# Designing a small binder for ribonuclease H

How does a small helical protein hold a surface made mostly of loops? This site on ribonuclease H mixes proline rings and other nonpolar groups with polar and charged side chains. A binder has to cover the former while compensating the latter for any water it displaces.

Target sequence: MGIVVWTDGLCEPVNPGGIACYGWVAYRDGIKVDEGWGRVVEGPSATNNVAEYQAVIEALQWLFASGYAGEPVELRSDSRLVVCQLSGEYAVRSERIRPLYDRARAFLSRFQRLRLVWVPREQNVQADSLSRRAYLEQTT

Starting binder, 68 residues: ELYEFFSGPFGPAMQKEMARIVREELADDPNAPPADTDDEANALVDYLTPEQRRRLRRRLRRYRRRLQ

Co-folded model of the target and the binder:
Amino acid sequence: MGIVVWTDGLCEPVNPGGIACYGWVAYRDGIKVDEGWGRVVEGPSATNNVAEYQAVIEALQWLFASGYAGEPVELRSDSRLVVCQLSGEYAVRSERIRPLYDRARAFLSRFQRLRLVWVPREQNVQADSLSRRAYLEQTT
Amino acid sequence: ELYEFFSGPFGPAMQKEMARIVREELADDPNAPPADTDDEANALVDYLTPEQRRRLRRRLRRYRRRLQ
Repeated sequence: MGIVVWTDGLCEPVNPGGIACYGWVAYRDGIKVDEGWGRVVEGPSATNNVAEYQAVIEALQWLFASGYAGEPVELRSDSRLVVCQLSGEYAVRSERIRPLYDRARAFLSRFQRLRLVWVPREQNVQADSLSRRAYLEQTT
Repeated sequence: ELYEFFSGPFGPAMQKEMARIVREELADDPNAPPADTDDEANALVDYLTPEQRRRLRRRLRRYRRRLQ
């Protein structure tokens, strides 16, 4: 029995500087159980990595609120930077990213059996559709 | 801020030049994330140190003047 959550962030039409949006979708034993999407920020602070971090944070928040902190969890992202920074493999050097990194780390510490896993972008179709839905809703 | 470089008629050229500069800034960092495509390189703006980001901004500003 396992929980799998896919996450995605984007920043359109320009990166940096566009509209940062997130999406996530959760499966339990292969069955979709929930999803979320929304706007993060727009303008000078918006980057695709800000959006990717927010997607992970939103997914972690949902996982915790849903009572999954003690369950086997696989959290998926197509952002190599986010996955490797949270694992400690890549340094965190940006003042913009540091607070997001800290929030994500704080949530991660509450989970007993969580794996954060990088996935190819081509496999992350459902979460991508949600982040794009959030973006399209911003542009009417 | 960087976003102002990418609006207007030179946006695609500015995006490509940013990718080039980011790859140059990270060329000697064996621990840097891969930046084999322009999209990968542009995502690494958030990996740069403040000093590298300042150099990037200066170079983008200089490049923009040459295009105008």

All structures and changes in binding here come from computation, and none has been measured. Mutations are always in the binder, and each mutant is compared with its parent, the best design up to that point.

## Helix 1 and the loop after helix 2

Q: Would Phe6→Met help or hurt the interaction with the target?

A: Neither, really, according to the prediction. Phe6, in helix 1, lies against target Val14 and Pro16, while methionine keeps only Val14. Elsewhere, binder Glu1 lets go of target Pro44 and Arg96, and binder Asp46 takes over the salt bridge to Arg96. These changes may offset each other. The parent keeps Phe6.

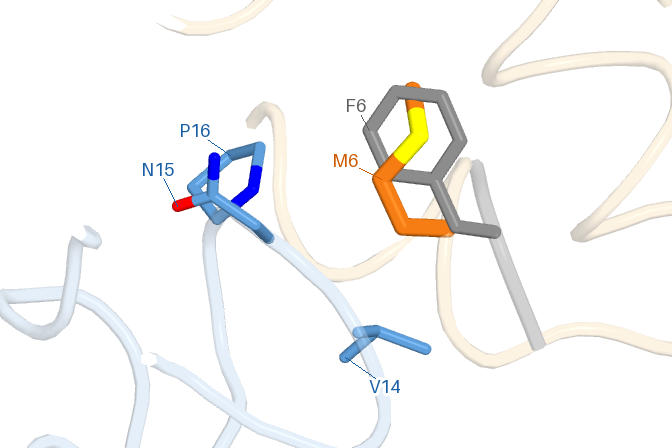
Phe6→Met beside target Val14, Asn15 and Pro16, with the old side chain gray, the new one orange and target residues blue. Each close-up shows one of several predicted models, with close polar atoms joined by dashes; the text goes by what most predictions agree on, which may be fewer bonds.

Q: What is the net effect on binding when the parent receives Tyr3→Lys?

A: A predicted loss. Tyr3, in helix 1, rests on target Gly17 and Pro44, and the lysine mutant has no reliable placement on the target. A flexible, charged chain is probably a poor substitute for a broad ring on this uncharged surface. Tyr3 stays.

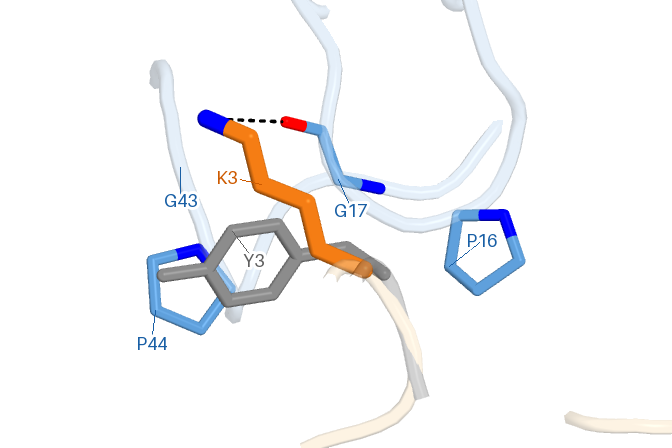
Tyr3→Lys near target Pro16, Gly17 and Pro44.

Q: Relative to the parent, would Pro33→Glu be expected to raise or lower binding?

A: Lower it, most likely. Pro33 sits in a loop and leans on target Tyr90. Proline both stiffens a backbone and fits neatly against aromatic rings, and glutamate may give up either benefit. With the mutant's position uncertain, the two cannot be separated. The mutation is dropped.

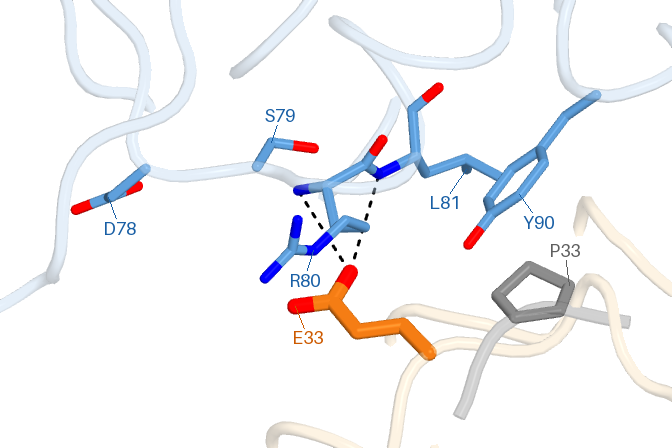
Pro33→Glu near target Arg80, Leu81 and Tyr90.

Q: Would Leu2→Glu help or hurt the interaction?

A: Hurt, the prediction says. Leu2, in helix 1, covers target Pro16, whose ring offers a carboxylate no hydrogen bond or opposite charge. That mismatch is a plausible cause, though the mutant yields no dependable complex to inspect. The parent is unchanged.

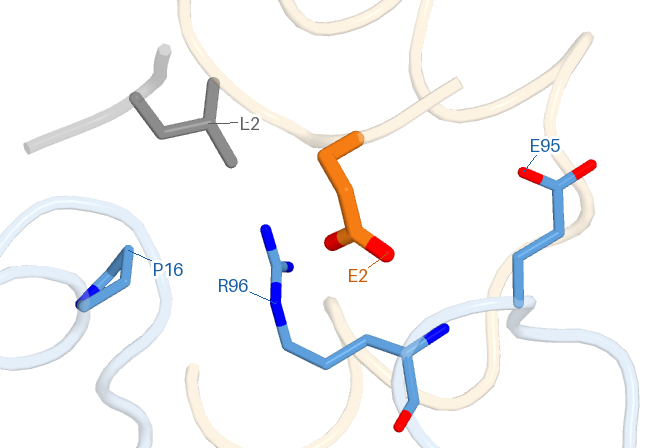
Leu2→Glu, overlaid on the parent's pose, with target Pro16, Glu95 and Arg96.

## Helices 3 and 4 and their surroundings

Q: What is the net effect of combining Leu2→Arg, Asp29→Ser and Tyr47→Thr?

A: A loss in predicted binding, with no settled binding mode. Besides putting a charge where Leu2 meets target Pro16, this removes the salt bridge from loop residue Asp29 to target Arg93. It also shrinks Tyr47 in helix 3, which contacts target Leu81 and Arg93 and hydrogen bonds to the latter. Any of these could be responsible, and none is kept.

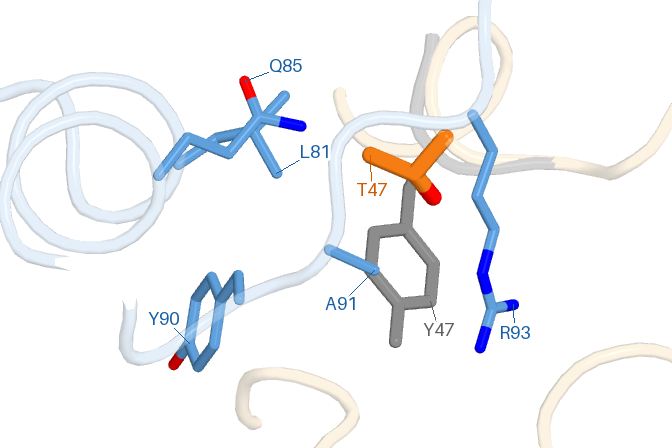
Tyr47→Thr, overlaid on the parent's pose, with target Leu81, Tyr90 and Arg93.

Q: Would Tyr3→Phe, Asp46→Ile and Leu48→Met together be expected to raise or lower binding?

A: Lower it, most likely. Asp46, in helix 3, hydrogen bonds to target Thr47 and Asn49 and nestles against Ile97. Isoleucine cannot make those bonds, but Tyr3 also loses its hydroxyl, and loop residue Leu48, which grazes target Arg93, changes shape. The mutant cannot be placed reliably, so the cause stays open and the parent stands.

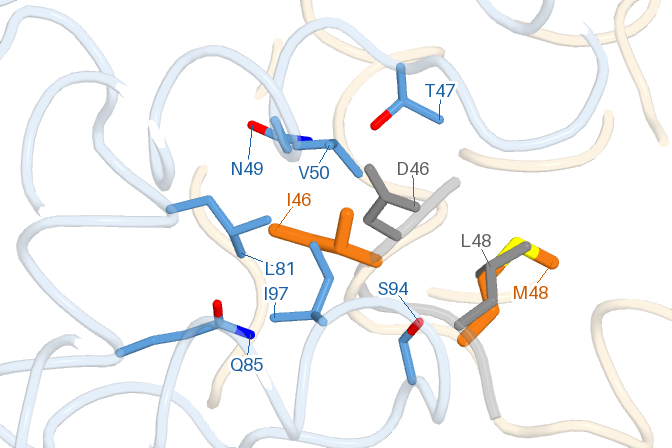
Asp46→Ile and Leu48→Met, overlaid on the parent's pose, with target Thr47, Asn49, Ser94 and Ile97.

Q: Would Glu1→Asp, Pro34→Tyr and Asp46→Glu help or hurt?

A: Hurt, as modelled, and the arrangement becomes uncertain. Both acid swaps preserve charge but alter reach, which may matter where Glu1 pairs with target Arg96 and Asp46 meets target Thr47 and Asn49. Pro34 only brushes target Tyr90, though it could help shape its loop. All three are discarded.

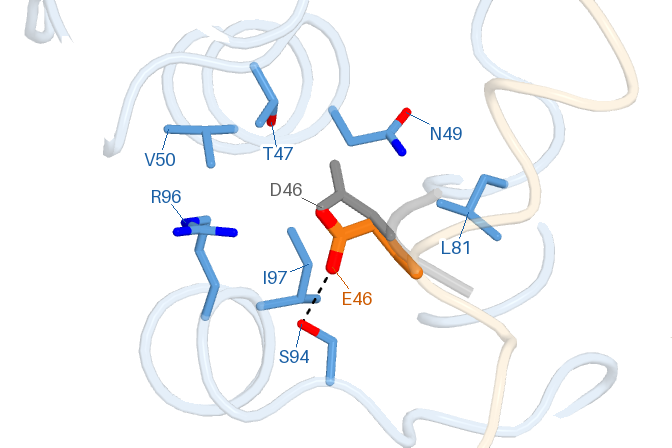
Asp46→Glu among target Thr47, Asn49, Arg96 and Ile97.

Q: What is the net effect on binding when the parent receives Arg53→Leu?

A: A large predicted gain. Arg53, in helix 4, holds a positive charge close to target Arg96. Leucine makes no lasting target contact, so the benefit probably comes from relieving repulsion. Binder Asp46 now pairs with Arg96 in place of Glu1 and loses its hydrogen bond to target Asn49, while binder Gln52 gains one to target Arg93. The same salt-bridge exchange brought no predicted gain with Phe6→Met, so it is unlikely to be the whole explanation. This mutant becomes the parent.

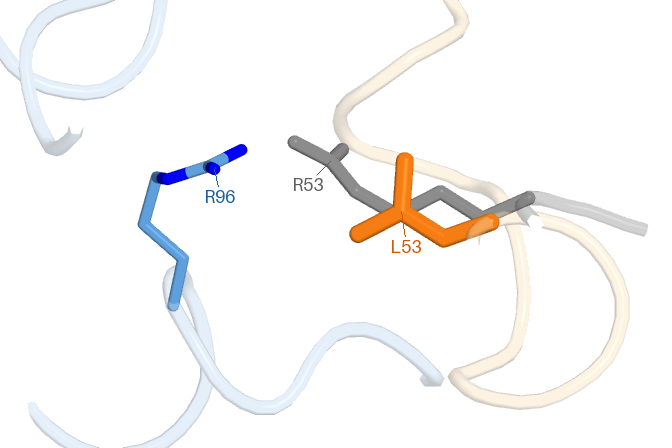
Arg53→Leu beside target Arg96.

Q: Relative to this parent, would Tyr3→Ile, Asp46→Glu and Pro50→Val be expected to raise or lower binding?

A: Lower it sharply, most likely. The mutations remove the ring lying on target Gly17, lengthen the acid that links target Thr47 and Arg96, and replace the helix 4 proline touching target Glu95. Asp46→Glu has now appeared in two mutants without a trustworthy complex, but never alone, so it remains only a suspect. None is retained.

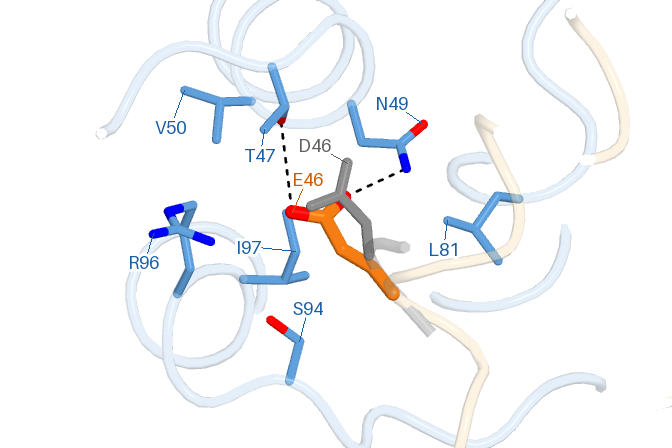
Asp46→Glu with target Thr47, Asn49 and Arg96.

## The target's Pro16 patch and the central contacts

Q: Would Leu2→Phe, Met18→Leu and Leu53→Met help or hurt the interaction?

A: Help greatly, by prediction. Positions 2 and 18, in helices 1 and 2, contact target Pro16 both before and after, and Met53 just reaches target Arg96. Binder Tyr3 moves from target Gly17 to Pro13 and Val14, while binder Glu1 leaves target Pro44. A snugger nonpolar fit around Pro16 is a reasonable inference, but no single mutation can take the credit. All three enter the parent.

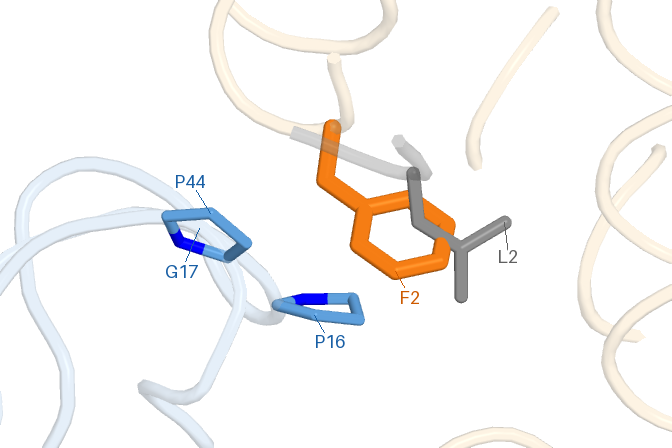
Leu2→Phe with target Pro16, Gly17 and Pro44.

Q: What is the net effect of Ala43→Arg, Tyr47→Phe and Leu48→Lys?

A: A large predicted loss. In helix 3, Ala43 hydrogen bonds through its backbone to target Asn49, and Tyr47 lies against target Leu81, Ala91 and Arg93. Arginine may crowd the first site, Tyr47 loses its hydroxyl, and Lys48 adds positive charge where leucine skims target Arg93 and Ser94. No credible complex emerges to distinguish these effects. The parent stays.

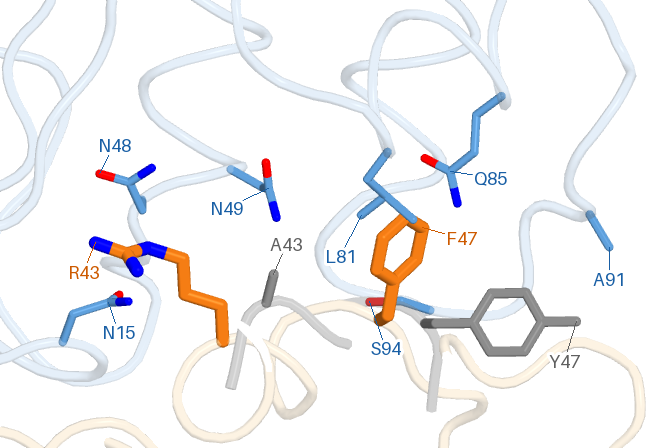
Tyr47→Phe and Ala43→Arg, overlaid on the parent's pose, with target Asn49, Leu81 and Ala91.

Q: Would Phe2→Ile, Glu51→Arg and Met53→Arg be expected to raise or lower binding?

A: Lower it considerably, most likely. The aromatic ring on target Pro16 goes, and arginine returns to the position beside target Arg96. Glu51 has no persistent target contact, but reversing its charge makes helix 4 more positive still. Renewed repulsion would fit the Arg53→Leu result, although the mutations are not separated and the placement is doubtful. They are set aside.

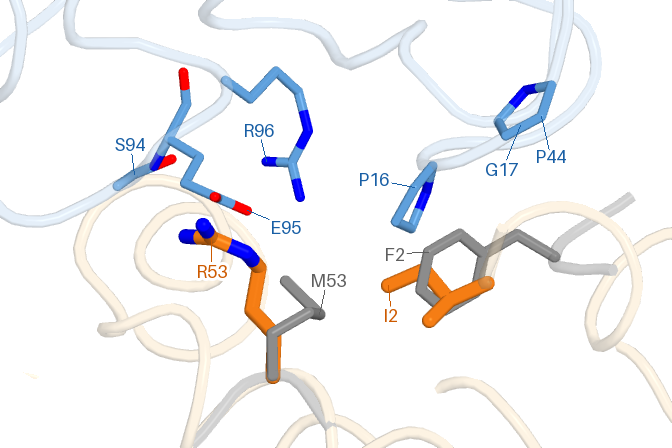
Phe2→Ile and Met53→Arg, overlaid on the parent's pose, with target Pro16, Glu95 and Arg96.

Q: Would Pro33→Trp help or hurt?

A: Hurt badly, in the prediction. Tryptophan offers target Tyr90 much more surface than proline does, yet the mutant finds no convincing position. Since glutamate also fares poorly here, proline's compact shape or its restraint of the loop probably matters more than nonpolar area. Pro33 stays.

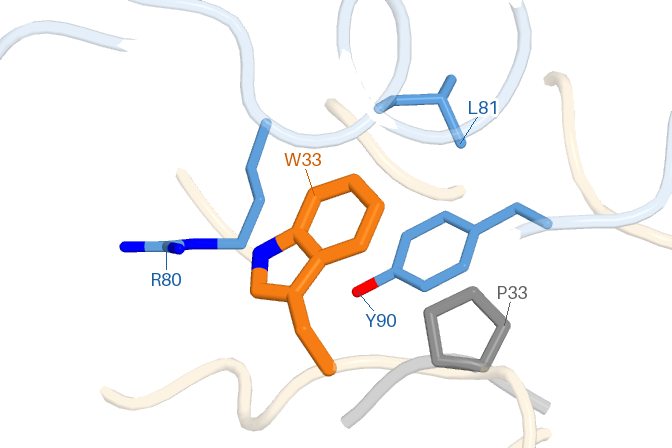
Pro33→Trp near target Arg80, Leu81 and Tyr90.

Q: What is the net effect on binding of Asp46→Ser?

A: A large predicted loss, this time with position 46 changed alone. Aspartate hydrogen bonds to target Thr47, fits against Asn49 and Ile97, and forms a salt bridge with Arg96. Serine is shorter and neutral, so it presumably cannot serve all these partners, though its own contacts are unresolved. Asp46 is retained.

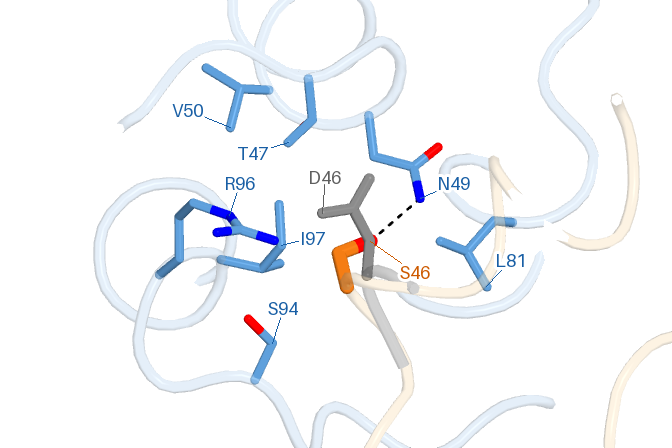
Asp46→Ser among target Thr47, Asn49, Arg96 and Ile97.

## The target's loops and Asn49

Q: Relative to the parent, would Tyr3→Phe, Leu26→Lys and Ala43→Arg be expected to raise or lower binding?

A: Lower it a great deal, most likely. Lys26, in helix 2, puts a positive charge near target Arg93, which leucine only grazed. Arg43 keeps the backbone bond to target Asn49 but approaches target Arg121. Position 3 shifts from target Pro13 and Val14 to Pro44, and binder Phe6, Pro33 and Tyr47 each lose packing. Repulsion and poorer fit may together outweigh new hydrogen bonds from binder Asn42 and Asp46. The mutant is dropped.

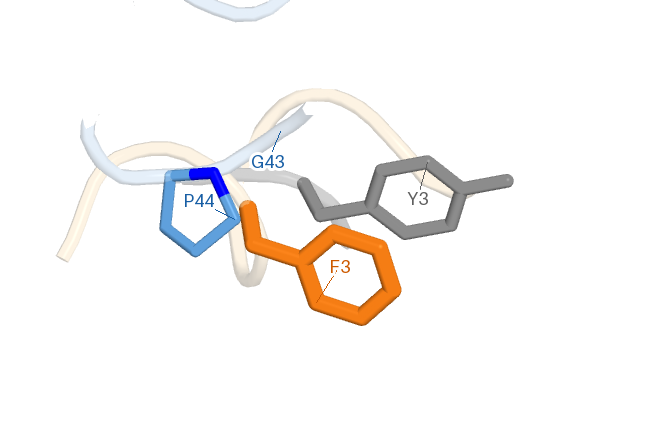
Tyr3→Phe near target Gly43 and Pro44, with the parent overlaid on the mutant's pose.

Q: Would Asp29→Gln, Thr49→Glu and Pro50→Tyr help or hurt?

A: Hurt severely, as computed. Glutamine lacks the charge for Asp29's salt bridge to target Arg93. Loop residue Thr49, which touches that arginine, and Pro50, against target Glu95, both give way to larger side chains that may disturb the start of helix 4. Without a reliable complex, the loss cannot be apportioned. The parent is unchanged.

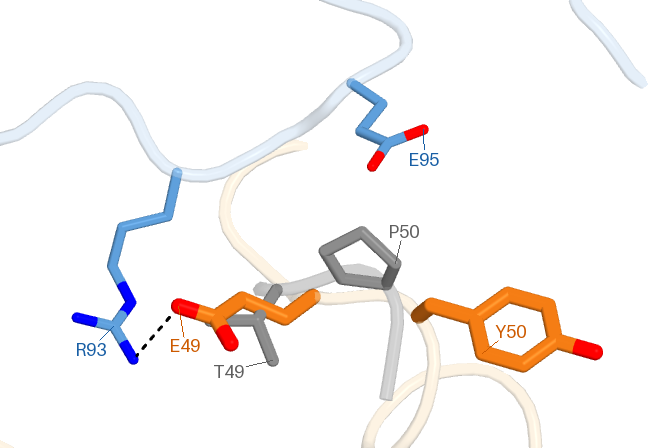
Thr49→Glu and Pro50→Tyr with target Arg93 and Glu95.

Q: What is the net effect of Phe2→Leu, Leu18→Met and Asn42→Ile?

A: A predicted loss. The restored Leu2 and Met18 still meet target Pro16, but binder Tyr3 slides from target Pro13 and Val14 back toward Gly17, Gly43 and Pro44. Position 42, in helix 3, goes from no stable contact to a glancing one with target Asn15 and Pro16. This supports the Phe2 and Leu18 pairing, although Ile42 could contribute to the loss. The mutations are not kept.

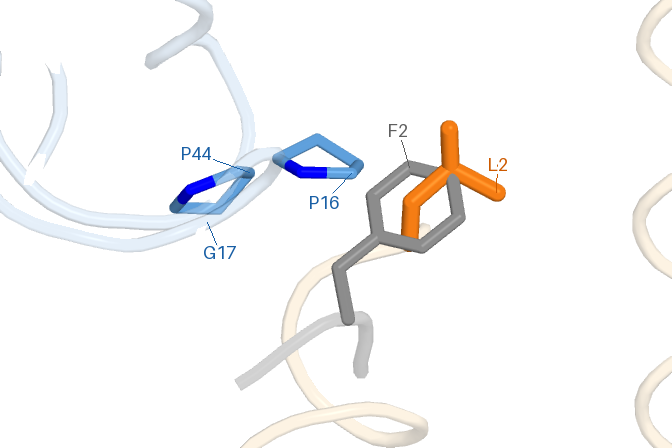
Phe2→Leu with target Pro16, Gly17 and Pro44.

Q: Relative to the parent, would Ala43→Ser be expected to raise or lower binding?

A: Lower it markedly, most likely. Serine keeps the backbone bond to target Asn49 and adds hydrogen bonds to target Asn48 and Asn49. Binder Asp46 also regains its bond to Asn49, while binder Tyr3 loses target Pro13. These contacts do not explain so large a loss. Perhaps the hydroxyl costs more to strip of water than its new bonds repay. Ala43 stays.

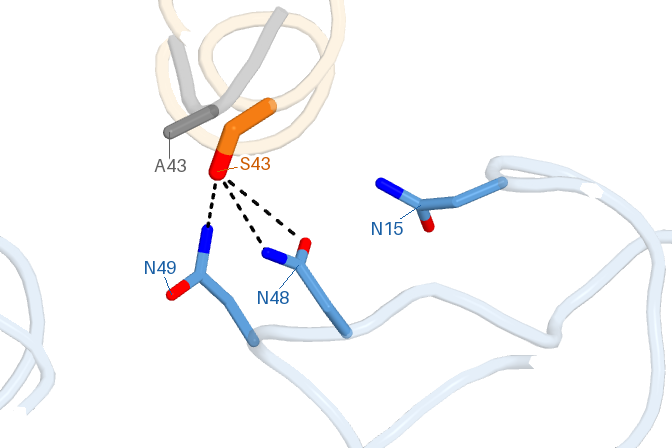
Ala43→Ser with target Asn15, Asn48 and Asn49.

## The whole interface

The best design carries Leu2→Phe, Met18→Leu and Arg53→Met, the last by way of leucine. It is predicted to bind far better than the starting binder, with a confidently modelled interface.

Final sequence: EFYEFFSGPFGPAMQKELARIVREELADDPNAPPADTDDEANALVDYLTPEQMRRLRRRLRRYRRRLQ

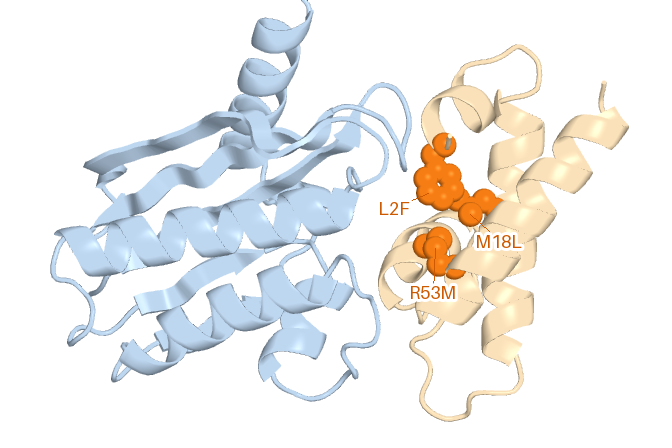
The final complex, with the target pale blue, the binder pale orange and side chains that differ from the start as orange spheres.

The predictions favor nonpolar cover for target Pro13, Val14 and Pro16, supplied by binder Phe2, Tyr3, Phe6 and Leu18, with methionine tolerated at position 6. Binder Gln15 adds a hydrogen bond to the backbone of target Asn15. Elsewhere they favor proline at 33 against target Tyr90, a small alanine at 43 beside target Asn49, and aspartate at 46 between target Thr47 and Arg96. Binder Asp29, Tyr47, Thr49 and Gln52 surround target Arg93, and binder Pro50 touches target Glu95, though none of these is tested alone.

Position 53 is best left uncharged, as leucine or methionine. The predictions argue against positive charge near the target's arginines, charged replacements at positions 2 and 3, and assuming that extra bulk or an extra hydrogen bond will improve the fit.